User: The target is an ABM domain-containing protein from Actinomycetes: MSVIELTTFTVKPEKTAALLAARPGMLRAFREDRRGFLDACLVRVADDTWLDFVEWTDDAAWDESKAKAANRPEIAEFFAAIDELVSVRRGVRYDDAADGARVVRTISPGPEPSQAG

The starting nanobody, numbered sequentially along its chain, is: QVQLQESGGGLVQAGGSLRLSCAAAGRTFSIDAMGWFRQAPGKEREFVGTMIWRKGTAYYADSVKGRFIISRDNAKNTVYLQMNSLKPEDTAVYYCAATREGSFTEIAIDYWGQGTQVTVSS

Predicted structure:
Amino acid sequence: MSVIELTTFTVKPEKTAALLAARPGMLRAFREDRRGFLDACLVRVADDTWLDFVEWTDDAAWDESKAKAANRPEIAEFFAAIDELVSVRRGVRYDDAADGARVVRTISPGPEPSQAG
Amino acid sequence: QVQLQESGGGLVQAGGSLRLSCAAAGRTFSIDAMGWFRQAPGKEREFVGTMIWRKGTAYYADSVKGRFIISRDNAKNTVYLQMNSLKPEDTAVYYCAATREGSFTEIAIDYWGQGTQVTVSS
Repeated sequence: MSVIELTTFTVKPEKTAALLAARPGMLRAFREDRRGFLDACLVRVADDTWLDFVEWTDDAAWDESKAKAANRPEIAEFFAAIDELVSVRRGVRYDDAADGARVVRTISPGPEPSQAG
Repeated sequence: QVQLQESGGGLVQAGGSLRLSCAAAGRTFSIDAMGWFRQAPGKEREFVGTMIWRKGTAYYADSVKGRFIISRDNAKNTVYLQMNSLKPEDTAVYYCAATREGSFTEIAIDYWGQGTQVTVSS
């Protein structure tokens, strides 16, 4: 049963471009280094406020990721763009992949190498 | 509610070794992880490594992996950083850090030590 990390944070306006520029490298580093990383979706919910929706295979995978912190420079670069942590919430995904699709992905015009079925 | 005290900093030649200690006092039963950050002059503070207390598992920044070893003494609530094969770029103030919730992302750190200077001469 997969676990959802729901992190809300602020970003100063002058750091928005840096946050977005760092995101692909951070995701690549997560795919390479974070056991049990399934997917992530970065959402802007207000002018300065963002939600990072991250899916893990289980709590142990998320705990390991929390402990690894900014161990990779690409992850450190993404974290450095964040101003303030607003909240961290734990969710459990009820729309399981057993139904054949993840809620947060779009119908793909091309290959999606991070999606595993 | 938790106090962290570092020791063991100093001057060392490149290629040398140094061991830092950090003792935790106070309400230490709530600590999930302890570890180290460092800050070089003019740079942002960066993650060095963490020890997950209950499991005894350590994780490291890529830049120090294979050279630095974190260990613990449960009876003393103390974490150690053994720094081997030191390079001039390891020169920094080293901070002990602890968290109650297992995240070692800098903004999630609950307790910081005062820092100890490590200087690696070339």

How does it sit?

Expert: Every structure and binding effect here comes from computation, not experiment. The nanobody covers the target's helix and loop from E64 to R72. Framework F47 lies against target residues K68 through N71, while D62 forms a backbone hydrogen bond with N71 and a salt bridge with R72. CDR2 gathers around the target's A67, and CDR3 reaches K66, F79 and L85.

User: What happens with F104W and T105D in CDR3?

Expert: The binder's F104 makes a backbone hydrogen bond with the target's K66, and T105 rests on F79. The pair comes out far behind in the prediction, with no reliable pose. A bulkier ring or a charge beside F79 could be responsible.

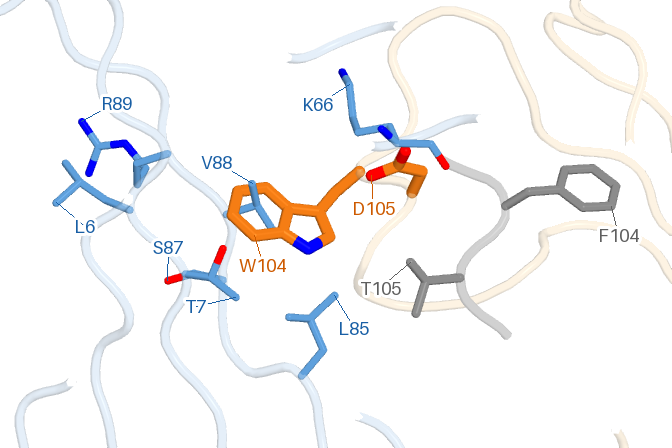
F104W and T105D overlaid on the parent pose near target K66, L85 and V88, with old side chains gray, new ones orange and target residues blue. Only one of the repeated predictions is pictured each time, with dashes for its possible hydrogen bonds; the text counts only contacts that most of the models share.

User: And F104Q alone?

Expert: This changes the same K66-bonded residue and is expected to reduce affinity sharply. No convincing pose remains. Glutamine could make the same backbone bond, so the phenyl ring probably matters for fit or loop shape.

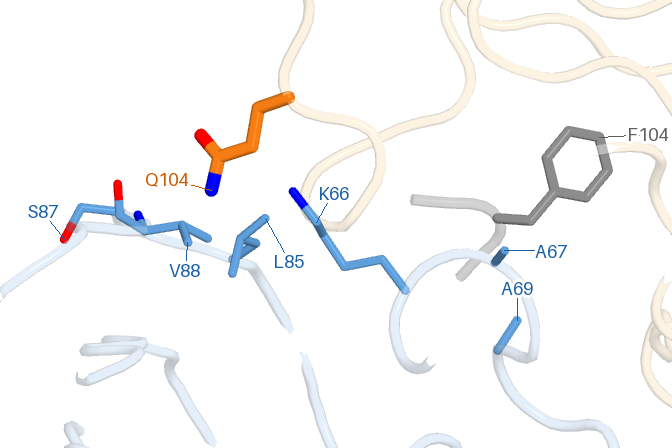
F104Q overlaid on the parent pose near target K66, A67 and A69.

User: What about T50W with Y59L in CDR2?

Expert: Both original residues touch the target's A67, and Y59 also meets E64 and K68. Together the mutations bring a large predicted loss and an uncertain placement. Tryptophan may crowd A67, or leucine may cover too little of the helix.

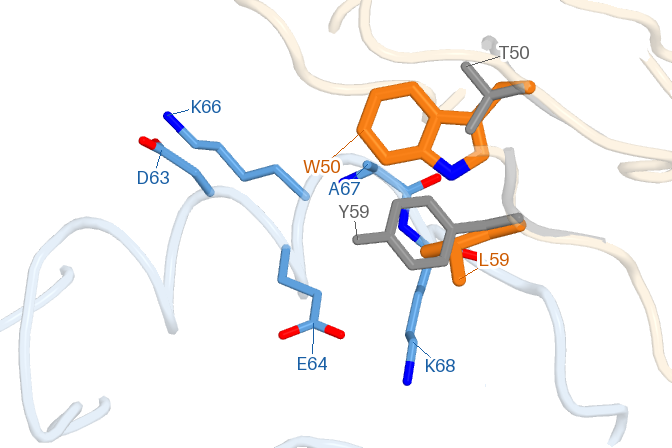
T50W and Y59L overlaid on the parent pose near target E64, A67 and K68.

User: How does G102A fare?

Expert: G102 in CDR3 only grazes the target's K66 and A67. Alanine is predicted to be harmful. It grazes the same residues, but binder T50 loses A67 and T105 picks up A69, suggesting that the added methyl shifts the loop.

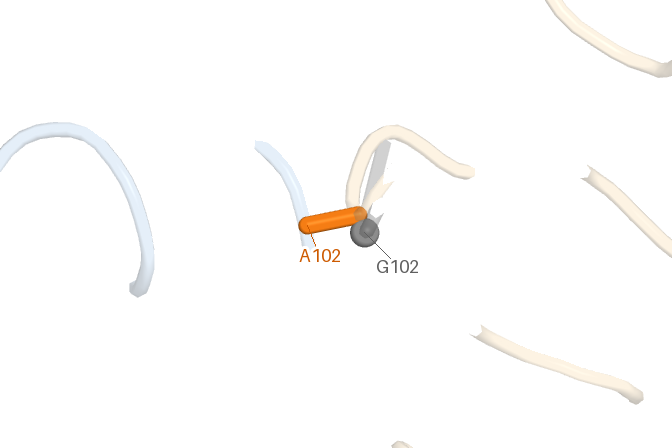
Close-up of G102A, with no target residue near enough to draw.

User: What does F104Y do?

Expert: It adds a hydroxyl to the residue whose backbone bonds to target K66. The variant falls far behind in the prediction and has no dependable pose. This spot seems to accept neither extra length nor polarity.

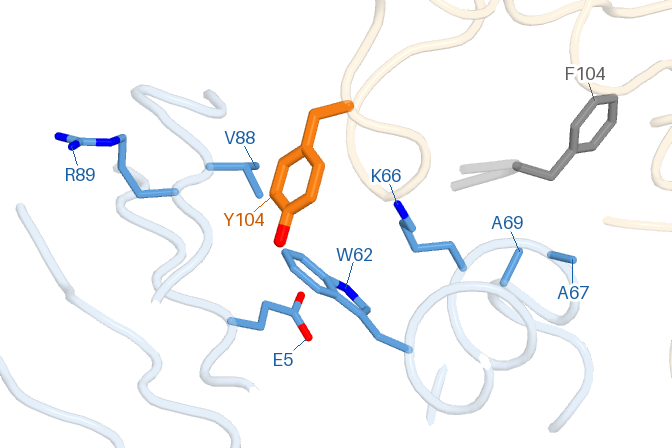
F104Y overlaid on the parent pose near target E5, W62 and K66.

User: And S103N?

Expert: S103 in CDR3 lies against the target's K66. The mutation is a predicted gain and enters the parent sequence. Asparagine keeps that contact, and its amide may suit the lysine better, though no new hydrogen bond appears.

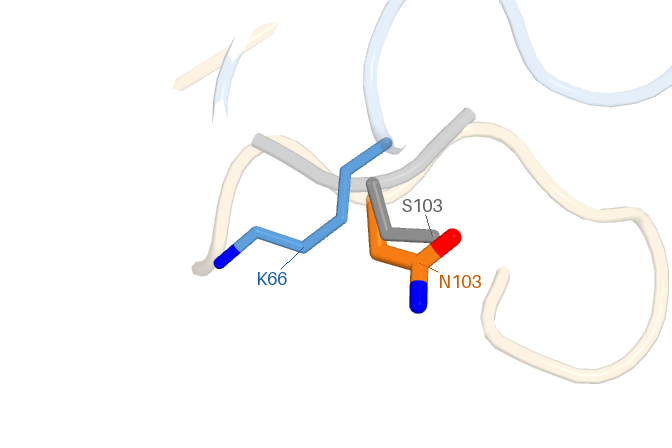
S103N beside target K66.

User: What about E101N with I107G?

Expert: In CDR3, E101 brushes the target's K66 and I107 packs against L85. The pair is predicted to be very harmful, leaving no trustworthy pose. Lost hydrophobic packing at 107 is plausible, but the two effects cannot be separated.

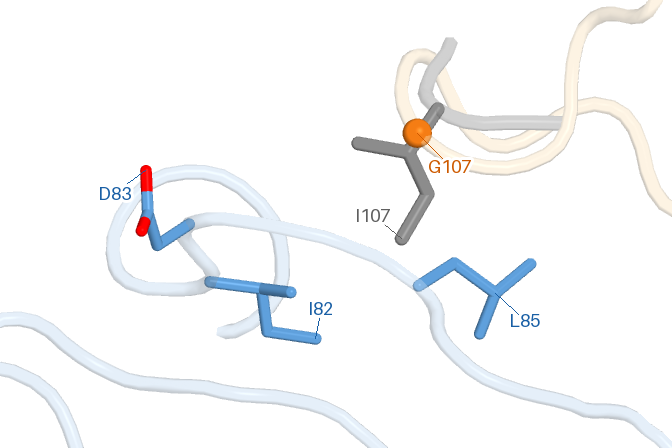
I107G near target I82, D83 and L85.

User: How do E101Q and N103A fare together?

Expert: E101 skims target K66, while N103 rests against it. A large predicted loss follows. Both contacts persist and binder T105 gains A69, so the contacts explain little. Removing a charge and an amide near the lysine may contribute.

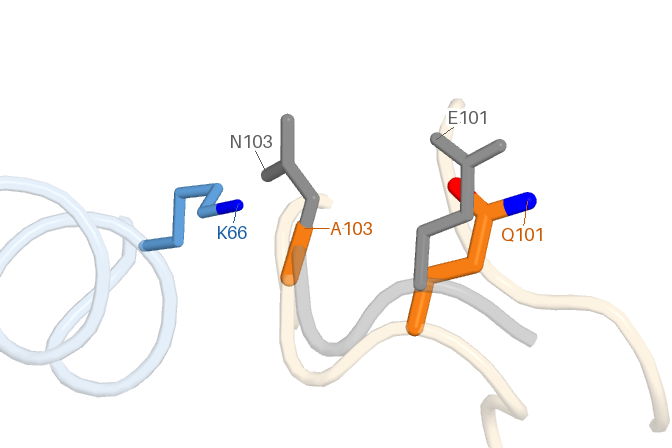
E101Q and N103A beside target K66.

User: What happens with I107L?

Expert: I107 contacts L85 on a target strand. Leucine comes out ahead in the prediction and joins the parent sequence. It packs against the target's I82, so branching farther from the backbone may fit this hydrophobic patch better.

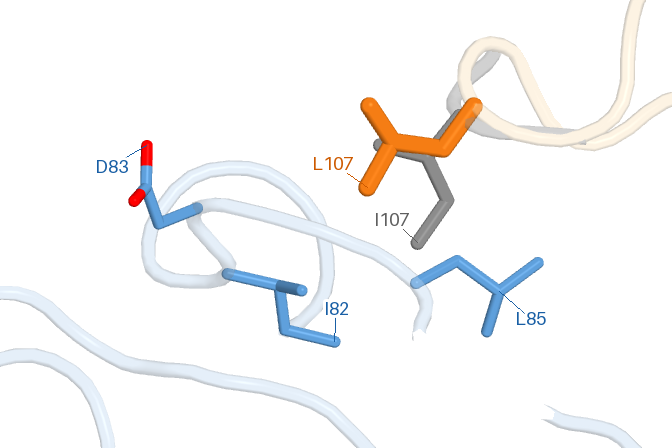
I107L near target I82, D83 and L85.

User: And F29D with E101D?

Expert: F29 in CDR1 has no lasting target contact, and E101 barely reaches K66. The pair is expected to enhance affinity, and both mutations are carried forward. Their contacts are unchanged, leaving the gain unexplained and neither mutation individually credited.

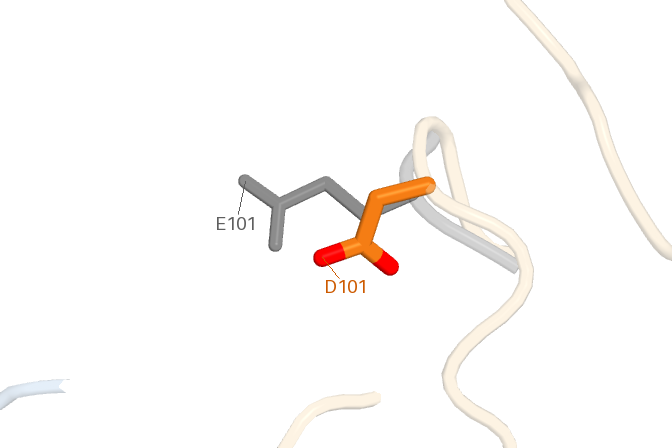
Close-up of E101D, with no target residue near enough to draw.

User: What does T105S do?

Expert: T105 sits against the target's F79. Serine is predicted to be harmless but no improvement, so threonine stays. The F79 contact survives, suggesting that the methyl group is dispensable.

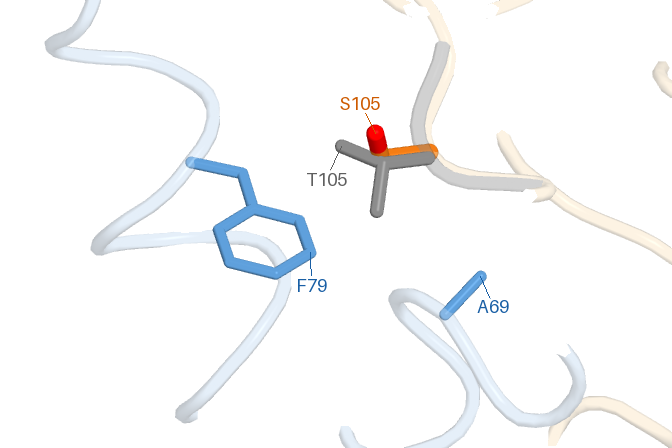
T105S near target A69 and F79.

User: What about I52L with D101S?

Expert: I52 in CDR2 touches target A67, and D101 grazes K66. This round ends about level in the prediction, and the parent sequence stands. Leucine still covers A67, while serine drifts out of contact. Unless the effects cancel, a negative charge at 101 is not essential.

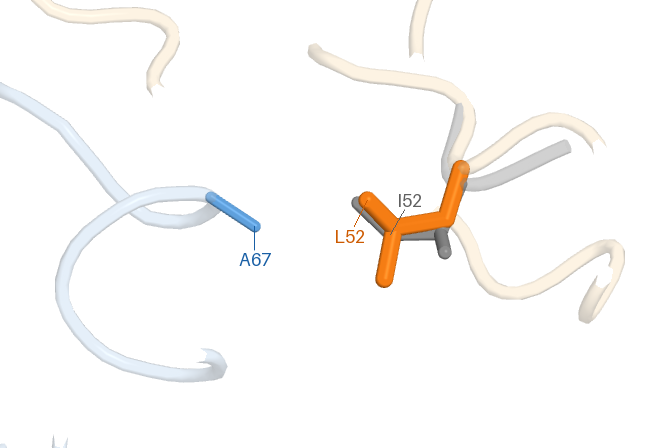
I52L beside target A67.

User: How do I52T and Y59P fare?

Expert: I52 meets target A67, and Y59 spans E64, A67 and K68. The combination is expected to reduce affinity greatly, and no clear pose emerges. Both shrink the surface covering the helix, and proline may also distort the binder's backbone.

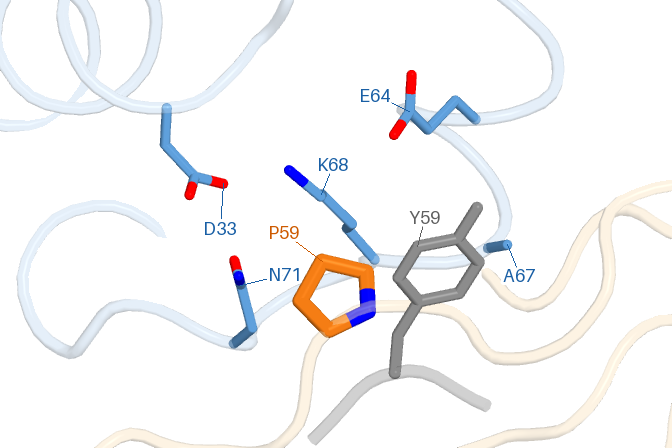
Y59P overlaid on the parent pose near target E64, A67 and K68.

User: And N103G?

Expert: N103 leans on the target's K66. Glycine lands far behind in the prediction. It hardly reaches K66, while binder L107 loses E84 and T105 gains A69. A side chain here probably both engages the lysine and steadies CDR3.

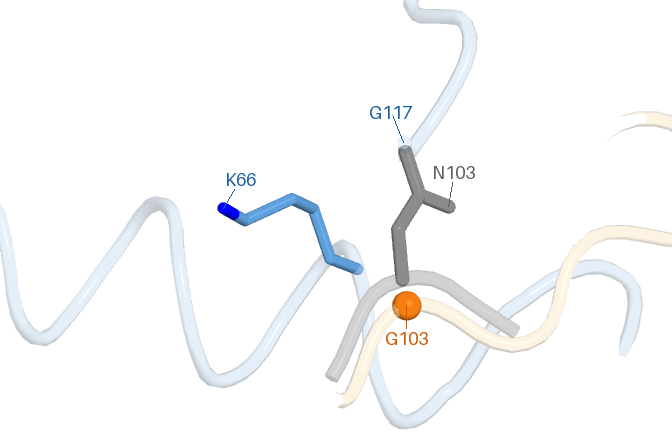
N103G with target K66 and G117.

User: What happens with Y59R?

Expert: Y59 lies along the target's E64, A67 and K68. Arginine brings a large predicted loss, with no credible pose. Although it could pair with E64, it lacks the broad ring and may repel K68.

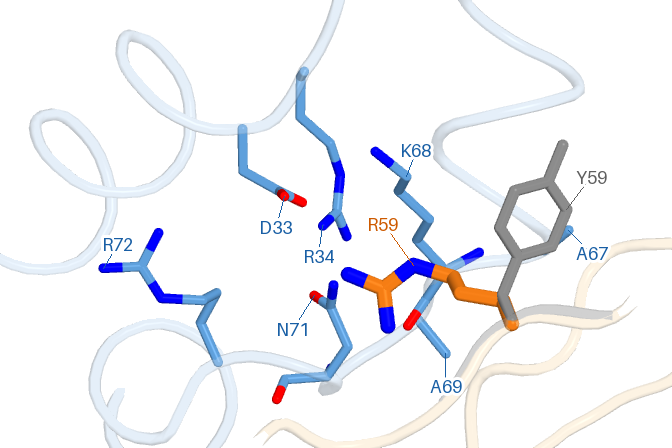
Y59R overlaid on the parent pose near target A67, K68 and R72.

User: What about T50G?

Expert: In the parent sequence, T50 packs against target A67 and hydrogen-bonds to its backbone. Glycine is predicted to be harmful. Both interactions vanish, and binder F47 loses K68 and A70, although F104 gains A67. Threonine seems to help seat the neighboring framework.

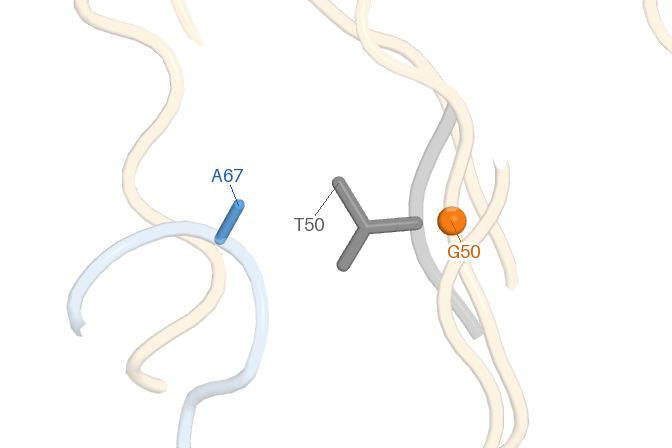
T50G beside target A67.

User: Which design is best overall, and what does this target want?

Expert: The best carries F29D, E101D, S103N and I107L. It comes out far ahead of the start in the prediction, with a confidently modelled interface: QVQLQESGGGLVQAGGSLRLSCAAAGRTDSIDAMGWFRQAPGKEREFVGTMIWRKGTAYYADSVKGRFIISRDNAKNTVYLQMNSLKPEDTAVYYCAATRDGNFTELAIDYWGQGTQVTVSS

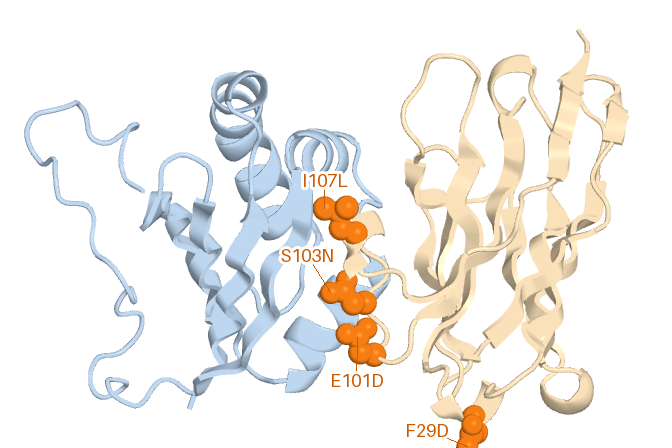
The final complex, target pale blue and binder pale orange, with mutated side chains as orange spheres.

The predictions favor keeping the binder's grip on the target's E64 to R72 stretch: a small hydrogen-bonding threonine at 50, an aliphatic side chain at 52 and tyrosine at 59. F47 and D62 also carry contacts, though neither is varied.

In CDR3, they favor glycine at 102, asparagine at 103 against K66, phenylalanine at 104, threonine or serine at 105 against F79, and leucine at 107 against I82, E84 and L85. The aspartates at 29 and 101 are supported only as a pair.

They argue against replacing F104, even with tyrosine, putting arginine at 59, adding a methyl at 102, or stripping the side chain from 50 or 103. Bulk at 50 and glycine at 107 are also suspect, though each appears only alongside another mutation.